# Fitting a nanobody to a Trichoplax methyltransferase

How does a binder grip a surface that is mostly charged and polar? Covering such groups strips away their water, a cost that must be repaid with well-placed hydrogen bonds, salt bridges and packing. That is the problem at this site, a patch of helices and loops on methylated-DNA--protein-cysteine methyltransferase from Trichoplax. Every structure and outcome here is a computed prediction, untested by experiment.

Target sequence: MDDEIEMAEVLVPIGKIRIQLSAGILNKIKILPAQGKCVKVARLDGDFKQLSPPMQKCVEWMLAYFNNIKQMPLNASELPLPAFDEDSFTSKVYKTLTEEIGPGKTISYGDLASLAGRDRAARAVGSAMKRNDLPIVIPCHRVVKNDGGLGNYSSYNGCITKEWLIKHEQSC

Starting nanobody: QVQLVESGGGLVQAEGSLRLSCLVSGDTSLLVFLGWYRQAPGKQREFVARILDSGRILYADSVRGRFTISKDNSKKTLYLQMGSLQPEDTAVYYCRLSQGRSYWGQGTQVTVSS

Predicted starting complex, target first:
Amino acid sequence: MDDEIEMAEVLVPIGKIRIQLSAGILNKIKILPAQGKCVKVARLDGDFKQLSPPMQKCVEWMLAYFNNIKQMPLNASELPLPAFDEDSFTSKVYKTLTEEIGPGKTISYGDLASLAGRDRAARAVGSAMKRNDLPIVIPCHRVVKNDGGLGNYSSYNGCITKEWLIKHEQSC
Amino acid sequence: QVQLVESGGGLVQAEGSLRLSCLVSGDTSLLVFLGWYRQAPGKQREFVARILDSGRILYADSVRGRFTISKDNSKKTLYLQMGSLQPEDTAVYYCRLSQGRSYWGQGTQVTVSS
Repeated sequence: MDDEIEMAEVLVPIGKIRIQLSAGILNKIKILPAQGKCVKVARLDGDFKQLSPPMQKCVEWMLAYFNNIKQMPLNASELPLPAFDEDSFTSKVYKTLTEEIGPGKTISYGDLASLAGRDRAARAVGSAMKRNDLPIVIPCHRVVKNDGGLGNYSSYNGCITKEWLIKHEQSC
Repeated sequence: QVQLVESGGGLVQAEGSLRLSCLVSGDTSLLVFLGWYRQAPGKQREFVARILDSGRILYADSVRGRFTISKDNSKKTLYLQMGSLQPEDTAVYYCRLSQGRSYWGQGTQVTVSS
């Protein structure tokens, strides 16, 4: 029972967001296509009261991101995140990105590497972005090339989704 | 677009002080950080000091305790107060601004004589 996977899906303008907890810890987010639906306002697919308290927090955060981005603190500090590995450069990259690069802002791969403690490690930052299991919450979509180009995005619909998320955040 | 203009460089004796200024113009509403970098002859450009939009300040180990970064938002100016200068601090100092794209000033020469 304590090791069970809990999942919830939020319908959003870009498809749907699947949120997964493992033992009450947020461990995976996926951006998925929504079959034949056009949703203007994000909503939970299912019954909010049936969700665990940690999942309720994740769902509330995700709904606020899509519906009320101006009115809520949107860093991940209140979410049930995995423990941070202080000795991992990848963990430092995710922490720096989440804490310092707020909605509407973008940063280059090289500058993020430098902020995370390793000048000239832009390639390692790129690998960390590709392996990000918690898109949106760890905002890898805000990491761009130094010339302003979007680069790659590994979630559903690639750079179309990345551009949408950036523009959504900047519309505030 | 964003422009950065450094000033305040010059020749100074060892153990002396200088204050560098960087005037920032243009739209900085998406600012992530302002900072100072330097490049000595024959070496790669290196980080010196940085102030994030959050207010958090970071220094390279080689300058910690000797240099102070600050900004004056009303004057749109970034400062680097350099104290206890040594010959190894001799370099062209560059102002940098990051807001996705990186912007650089033209640089100001600092020369520390023995």

Residues are numbered sequentially along each chain, not by an antibody scheme. Each mutant is built on and compared with the baseline, the best design so far. All substitutions are in the binder.

## 1. R101K

Problem: What does R101K, exchanging one positive side chain for another in CDR3, do?

Solution: It is predicted to improve binding and becomes the baseline. Arginine only grazes target N146, while lysine also brushes target D147, whose negative charge may favor it. Binder F33 stops packing on target L115, however, so the contacts explain the gain poorly.

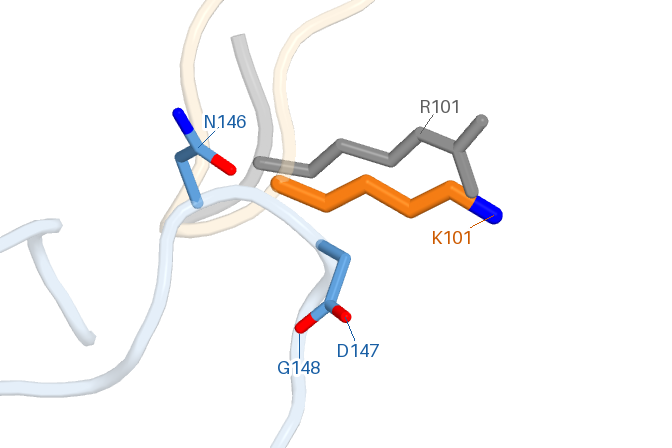
R101K near target N146, D147 and G148, with the old side chain gray, the new one orange and target residues blue. These views use one predicted model apiece and draw its polar contacts as dashes; only those that persist from model to model count as bonds in the text.

## 2. Q99E

Problem: How does CDR3 take the negative charge of Q99E?

Solution: Predicted binding is much weaker, and the baseline stays. Q99 hydrogen-bonds through its backbone to target T106, whereas the mutant has no reliable pose. Glutamate could make the same backbone bond, so that contact does not explain the loss.

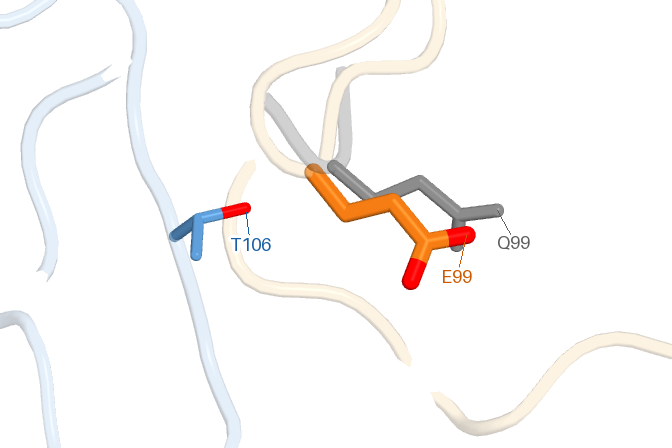
Q99E beside target T106.

## 3. F33I

Problem: What follows from F33I, which replaces a CDR1 ring with a branched chain?

Solution: It is predicted to impair binding severely and is dropped. F33 packs against target D111, and with isoleucine the complex cannot be modelled with confidence. The shorter side chain probably cannot reproduce the ring's broad, flat surface.

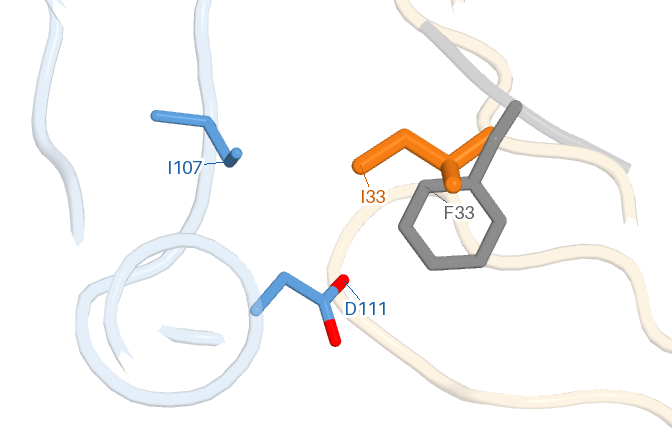
F33I with target I107 and D111.

## 4. L30R+L31K

Problem: How does L30R+L31K, making two CDR1 leucines positive, fare?

Solution: Predicted binding is stronger, and both substitutions are carried forward. L30 lies loosely by target G104, K105 and Q170. R30 hydrogen-bonds to the backbones of G104 and Q170 and packs on Q170, while K31 keeps leucine's backbone bond to K105. Arginine's reach and hydrogen-bond donors plausibly suit this polar patch, but neither substitution is tested alone.

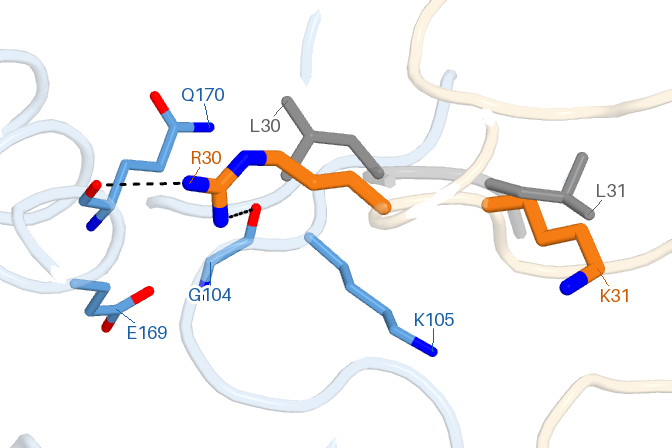
L30R+L31K among target G104, K105, E169 and Q170.

## 5. S54K

Problem: What happens when S54K puts a long, positive side chain in CDR2?

Solution: Predicted binding is far weaker, so serine stays. S54 hydrogen-bonds to target E100, and the mutant finds no dependable pose. Although lysine complements E100 in charge, it may be too long for this spot, or be repelled by binder R56, which already pairs with E100.

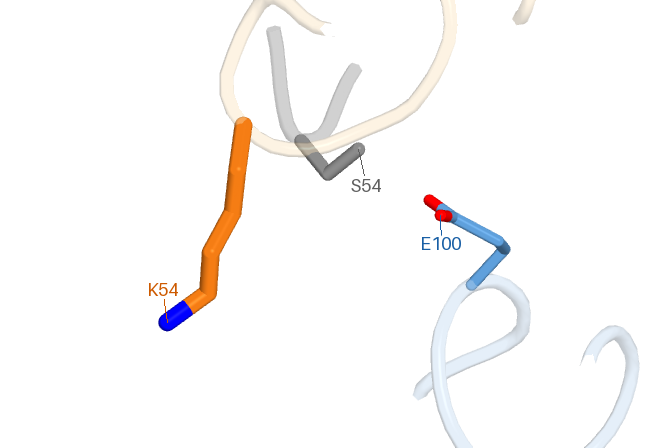
S54K, laid onto the earlier design's pose, beside target E100.

## 6. G100N

Problem: What is the effect of G100N, which gives a CDR3 glycine a side chain?

Solution: It is predicted to impair binding and is not kept. G100 makes a backbone-to-backbone hydrogen bond with target T106, while asparagine merely skims target T106 and G148. Glycine's smallness and flexibility probably let the two backbones meet.

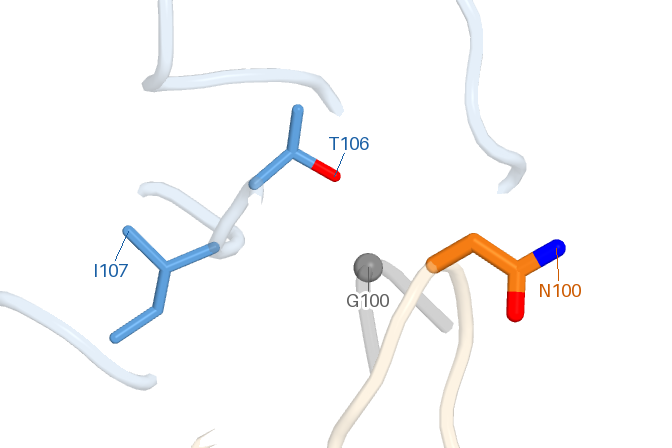
G100N next to target T106 and I107.

## 7. Q99E

Problem: What does Q99E do in CDR3 of the present baseline?

Solution: This time predicted binding is stronger, and E99 joins the baseline. Q99 now has only faint contact with target T106, and E99 restores the backbone hydrogen bond, although binder R30 loses its bond to target G104. The only sequence difference from mutant 2 is L30R+L31K, whose positive charges may make an acid easier to accommodate. A substitution's effect can depend on the rest of the binder.

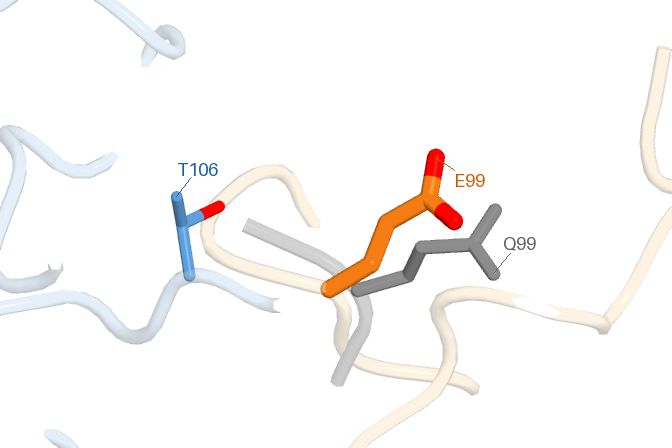
Q99E with target T106.

## 8. R96Y

Problem: How does R96Y, trading a CDR3 charge for an aromatic ring, turn out?

Solution: It is predicted to improve binding and is adopted. R96 forms a salt bridge with target D111, whereas tyrosine both hydrogen-bonds to D111 and packs against it. Binder F33 also regains its packing on target L115, binder K101 packs on target D147, and binder S102 bonds backbone to backbone with target N146. A closer overall fit seems to outweigh the lost charge pair.

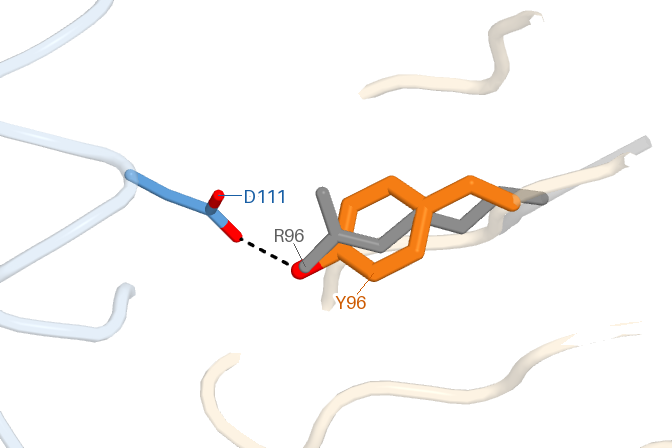
R96Y beside target D111.

## 9. E99T+S102T

Problem: What comes of placing two threonines in CDR3 with E99T+S102T?

Solution: Predicted binding is weaker, and neither is kept. T99 preserves the backbone bond to target T106, and binder R30 recovers its bond to target G104. T102, however, loses serine's backbone bond with target N146 and only grazes that residue and target D111. Its extra methyl group may disturb the loop, but the lost charge at 99 could also matter.

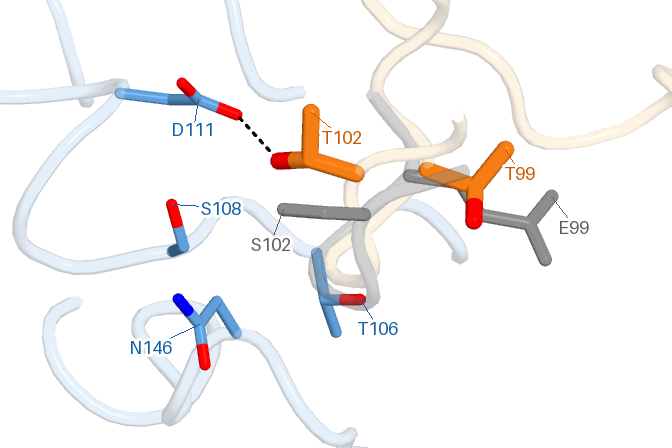
E99T+S102T with target T106, S108, D111 and N146.

## 10. L58F

Problem: What does the larger hydrophobic side chain of L58F do in CDR2?

Solution: Predicted binding is about the same, and the baseline keeps leucine. L58 has only marginal contact with target L115, and phenylalanine makes no consistent contact with the target. The position appears too peripheral for the extra bulk to count.

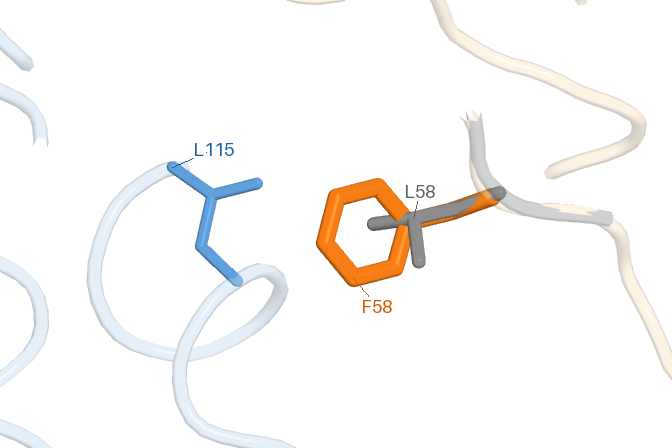
L58F near target L115.

## 11. Y96N

Problem: How does the small amide of Y96N perform in CDR3?

Solution: It is predicted to impair binding sharply and is discarded. Y96 hydrogen-bonds to and packs on target D111, but the mutant yields no trustworthy pose. Asparagine can donate hydrogen bonds, yet probably lacks the reach of tyrosine or arginine.

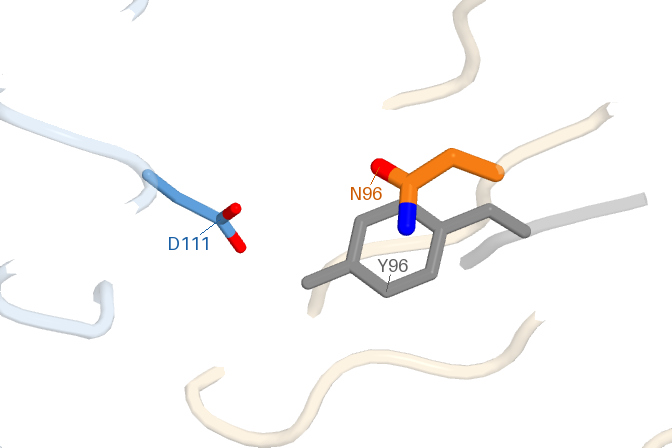
Y96N with target D111.

## 12. Y96Q

Problem: And what of Y96Q, a longer amide at the same position?

Solution: Predicted binding is again much weaker, so tyrosine remains. Glutamine hardly meets target D111, giving up tyrosine's hydrogen bond and packing. Binder F33 and R50 both come off target L115, and binder S102 loses its backbone bond with target N146. A firm hold on D111 from this position seems to support the surrounding interface.

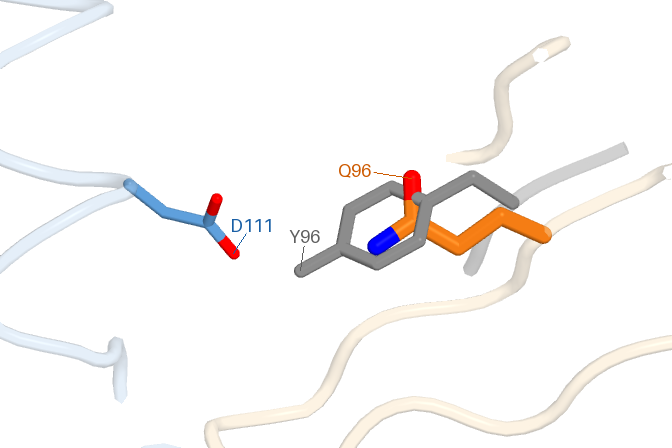
Y96Q with target D111.

## 13. F33Y

Problem: What does F33Y, adding a hydroxyl to the CDR1 ring, bring?

Solution: It is predicted to impair binding, and phenylalanine stays. Tyrosine keeps the packing on target D111 and L115 and adds a hydrogen bond to D111, so the contacts alone do not explain the result. With binder Y96 and S98 already bonded to D111, another hydroxyl may not repay the cost of leaving water.

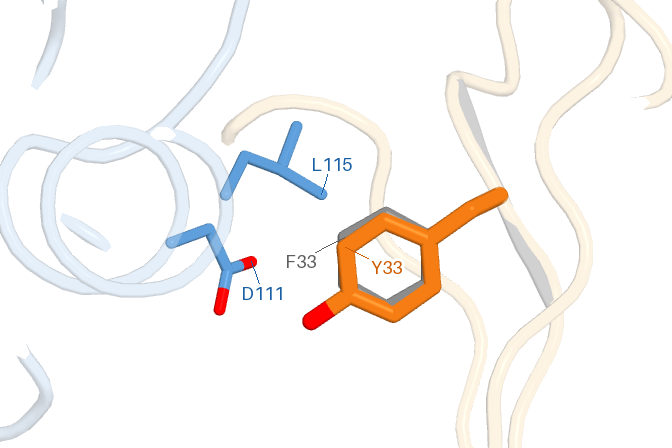
F33Y with target D111 and L115.

## 14. S98R

Problem: How does CDR3 respond to the large, positive side chain of S98R?

Solution: Predicted binding is far weaker, and the mutant is set aside. S98 hydrogen-bonds to target D111. Arginine instead packs on target S108 and N146 and hydrogen-bonds to N146 and the target K145 backbone, while binder R30 regains target G104. But binder E99 and G100 lose their backbone bonds to target T106, as does binder S102 to N146. The bulk apparently displaces the loop, costing more than the new contacts return.

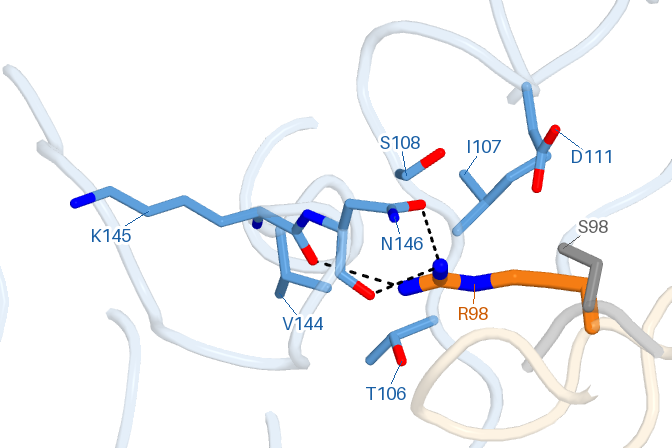
S98R among target T106, S108, D111, K145 and N146.

## 15. S98G

Problem: What if S98G removes that side chain altogether?

Solution: The substitution is predicted to impair binding, so serine is retained. Glycine loses the hydrogen bond to target D111, leaving only a glancing contact, and binder F33 no longer packs on target L115. Smallness alone seems insufficient here: the hydroxyl probably matters too.

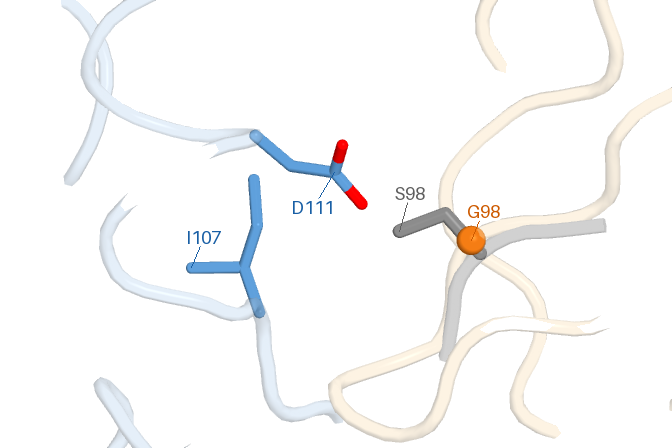
S98G near target I107 and D111.

## 16. L52V

Problem: What does shortening a CDR2 side chain with L52V do?

Solution: Predicted binding is essentially unchanged, and the baseline stands. L52 packs on target E100 and L115, which valine scarcely reaches, and binder S54 loses its bond to E100. New hydrogen bonds from binder R56 and R30 to the backbones of target L115 and G104, respectively, may compensate.

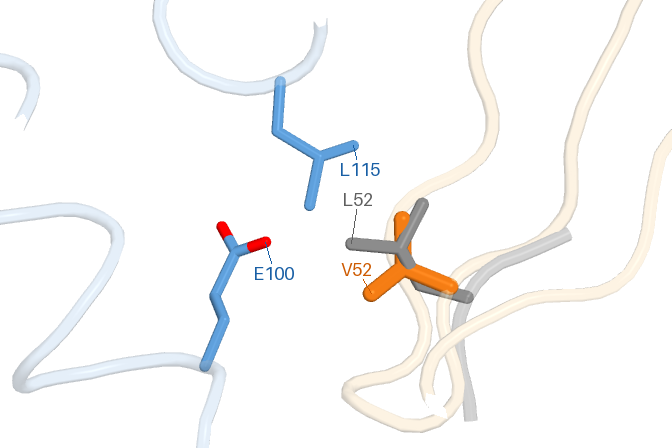
L52V with target E100 and L115.

## What the target wants

The best design is mutant 8, which carries L30R+L31K+R96Y+Q99E+R101K. Its interface is modelled with confidence, and its predicted binding is much stronger than that of the starting nanobody.

Final nanobody: QVQLVESGGGLVQAEGSLRLSCLVSGDTSRKVFLGWYRQAPGKQREFVARILDSGRILYADSVRGRFTISKDNSKKTLYLQMGSLQPEDTAVYYCYLSEGKSYWGQGTQVTVSS

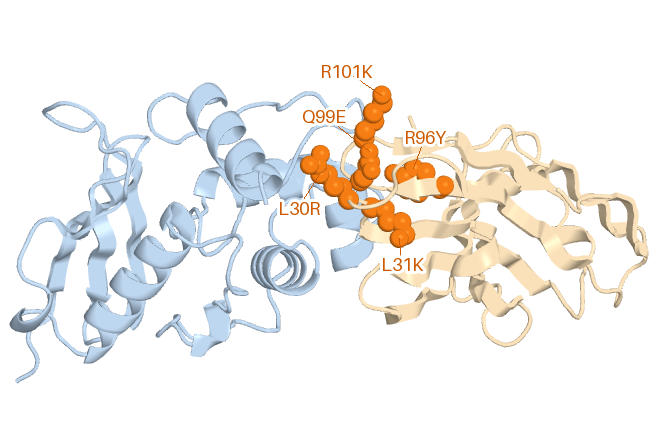
The whole final complex, with the target pale blue, the binder pale orange and side chains that differ from the start as orange spheres.

The predictions favor an interface centered on target D111, held by three binder residues: tyrosine at 96 for packing and a hydrogen bond, serine at 98 for a compact hydroxyl, and phenylalanine at 33, which also covers target L115.

They also favor a CDR3 whose backbone pairs with the target's loops, with binder E99 and G100 on target T106 and binder S102 on target N146. Lysine at 101 lies against target D147. In CDR1, the pair R30 and K31 meets target Q170 and K105, and glutamate at 99 is favored only with that pair present.

Serine is preferred to lysine at binder 54, facing target E100. The salt bridges from binder R56 to target E100 and binder D53 to target K105 persist but are not tested by substitution. Binder positions 52 and 58 tolerate the hydrophobic swaps tried.

The predictions argue against amides at binder 96, isoleucine or tyrosine at 33, arginine or glycine at 98, asparagine at 100, and paired threonines at 99 and 102. Near this target's acidic residues, fit appears to count for more than an added positive charge or an extra hydrogen bond.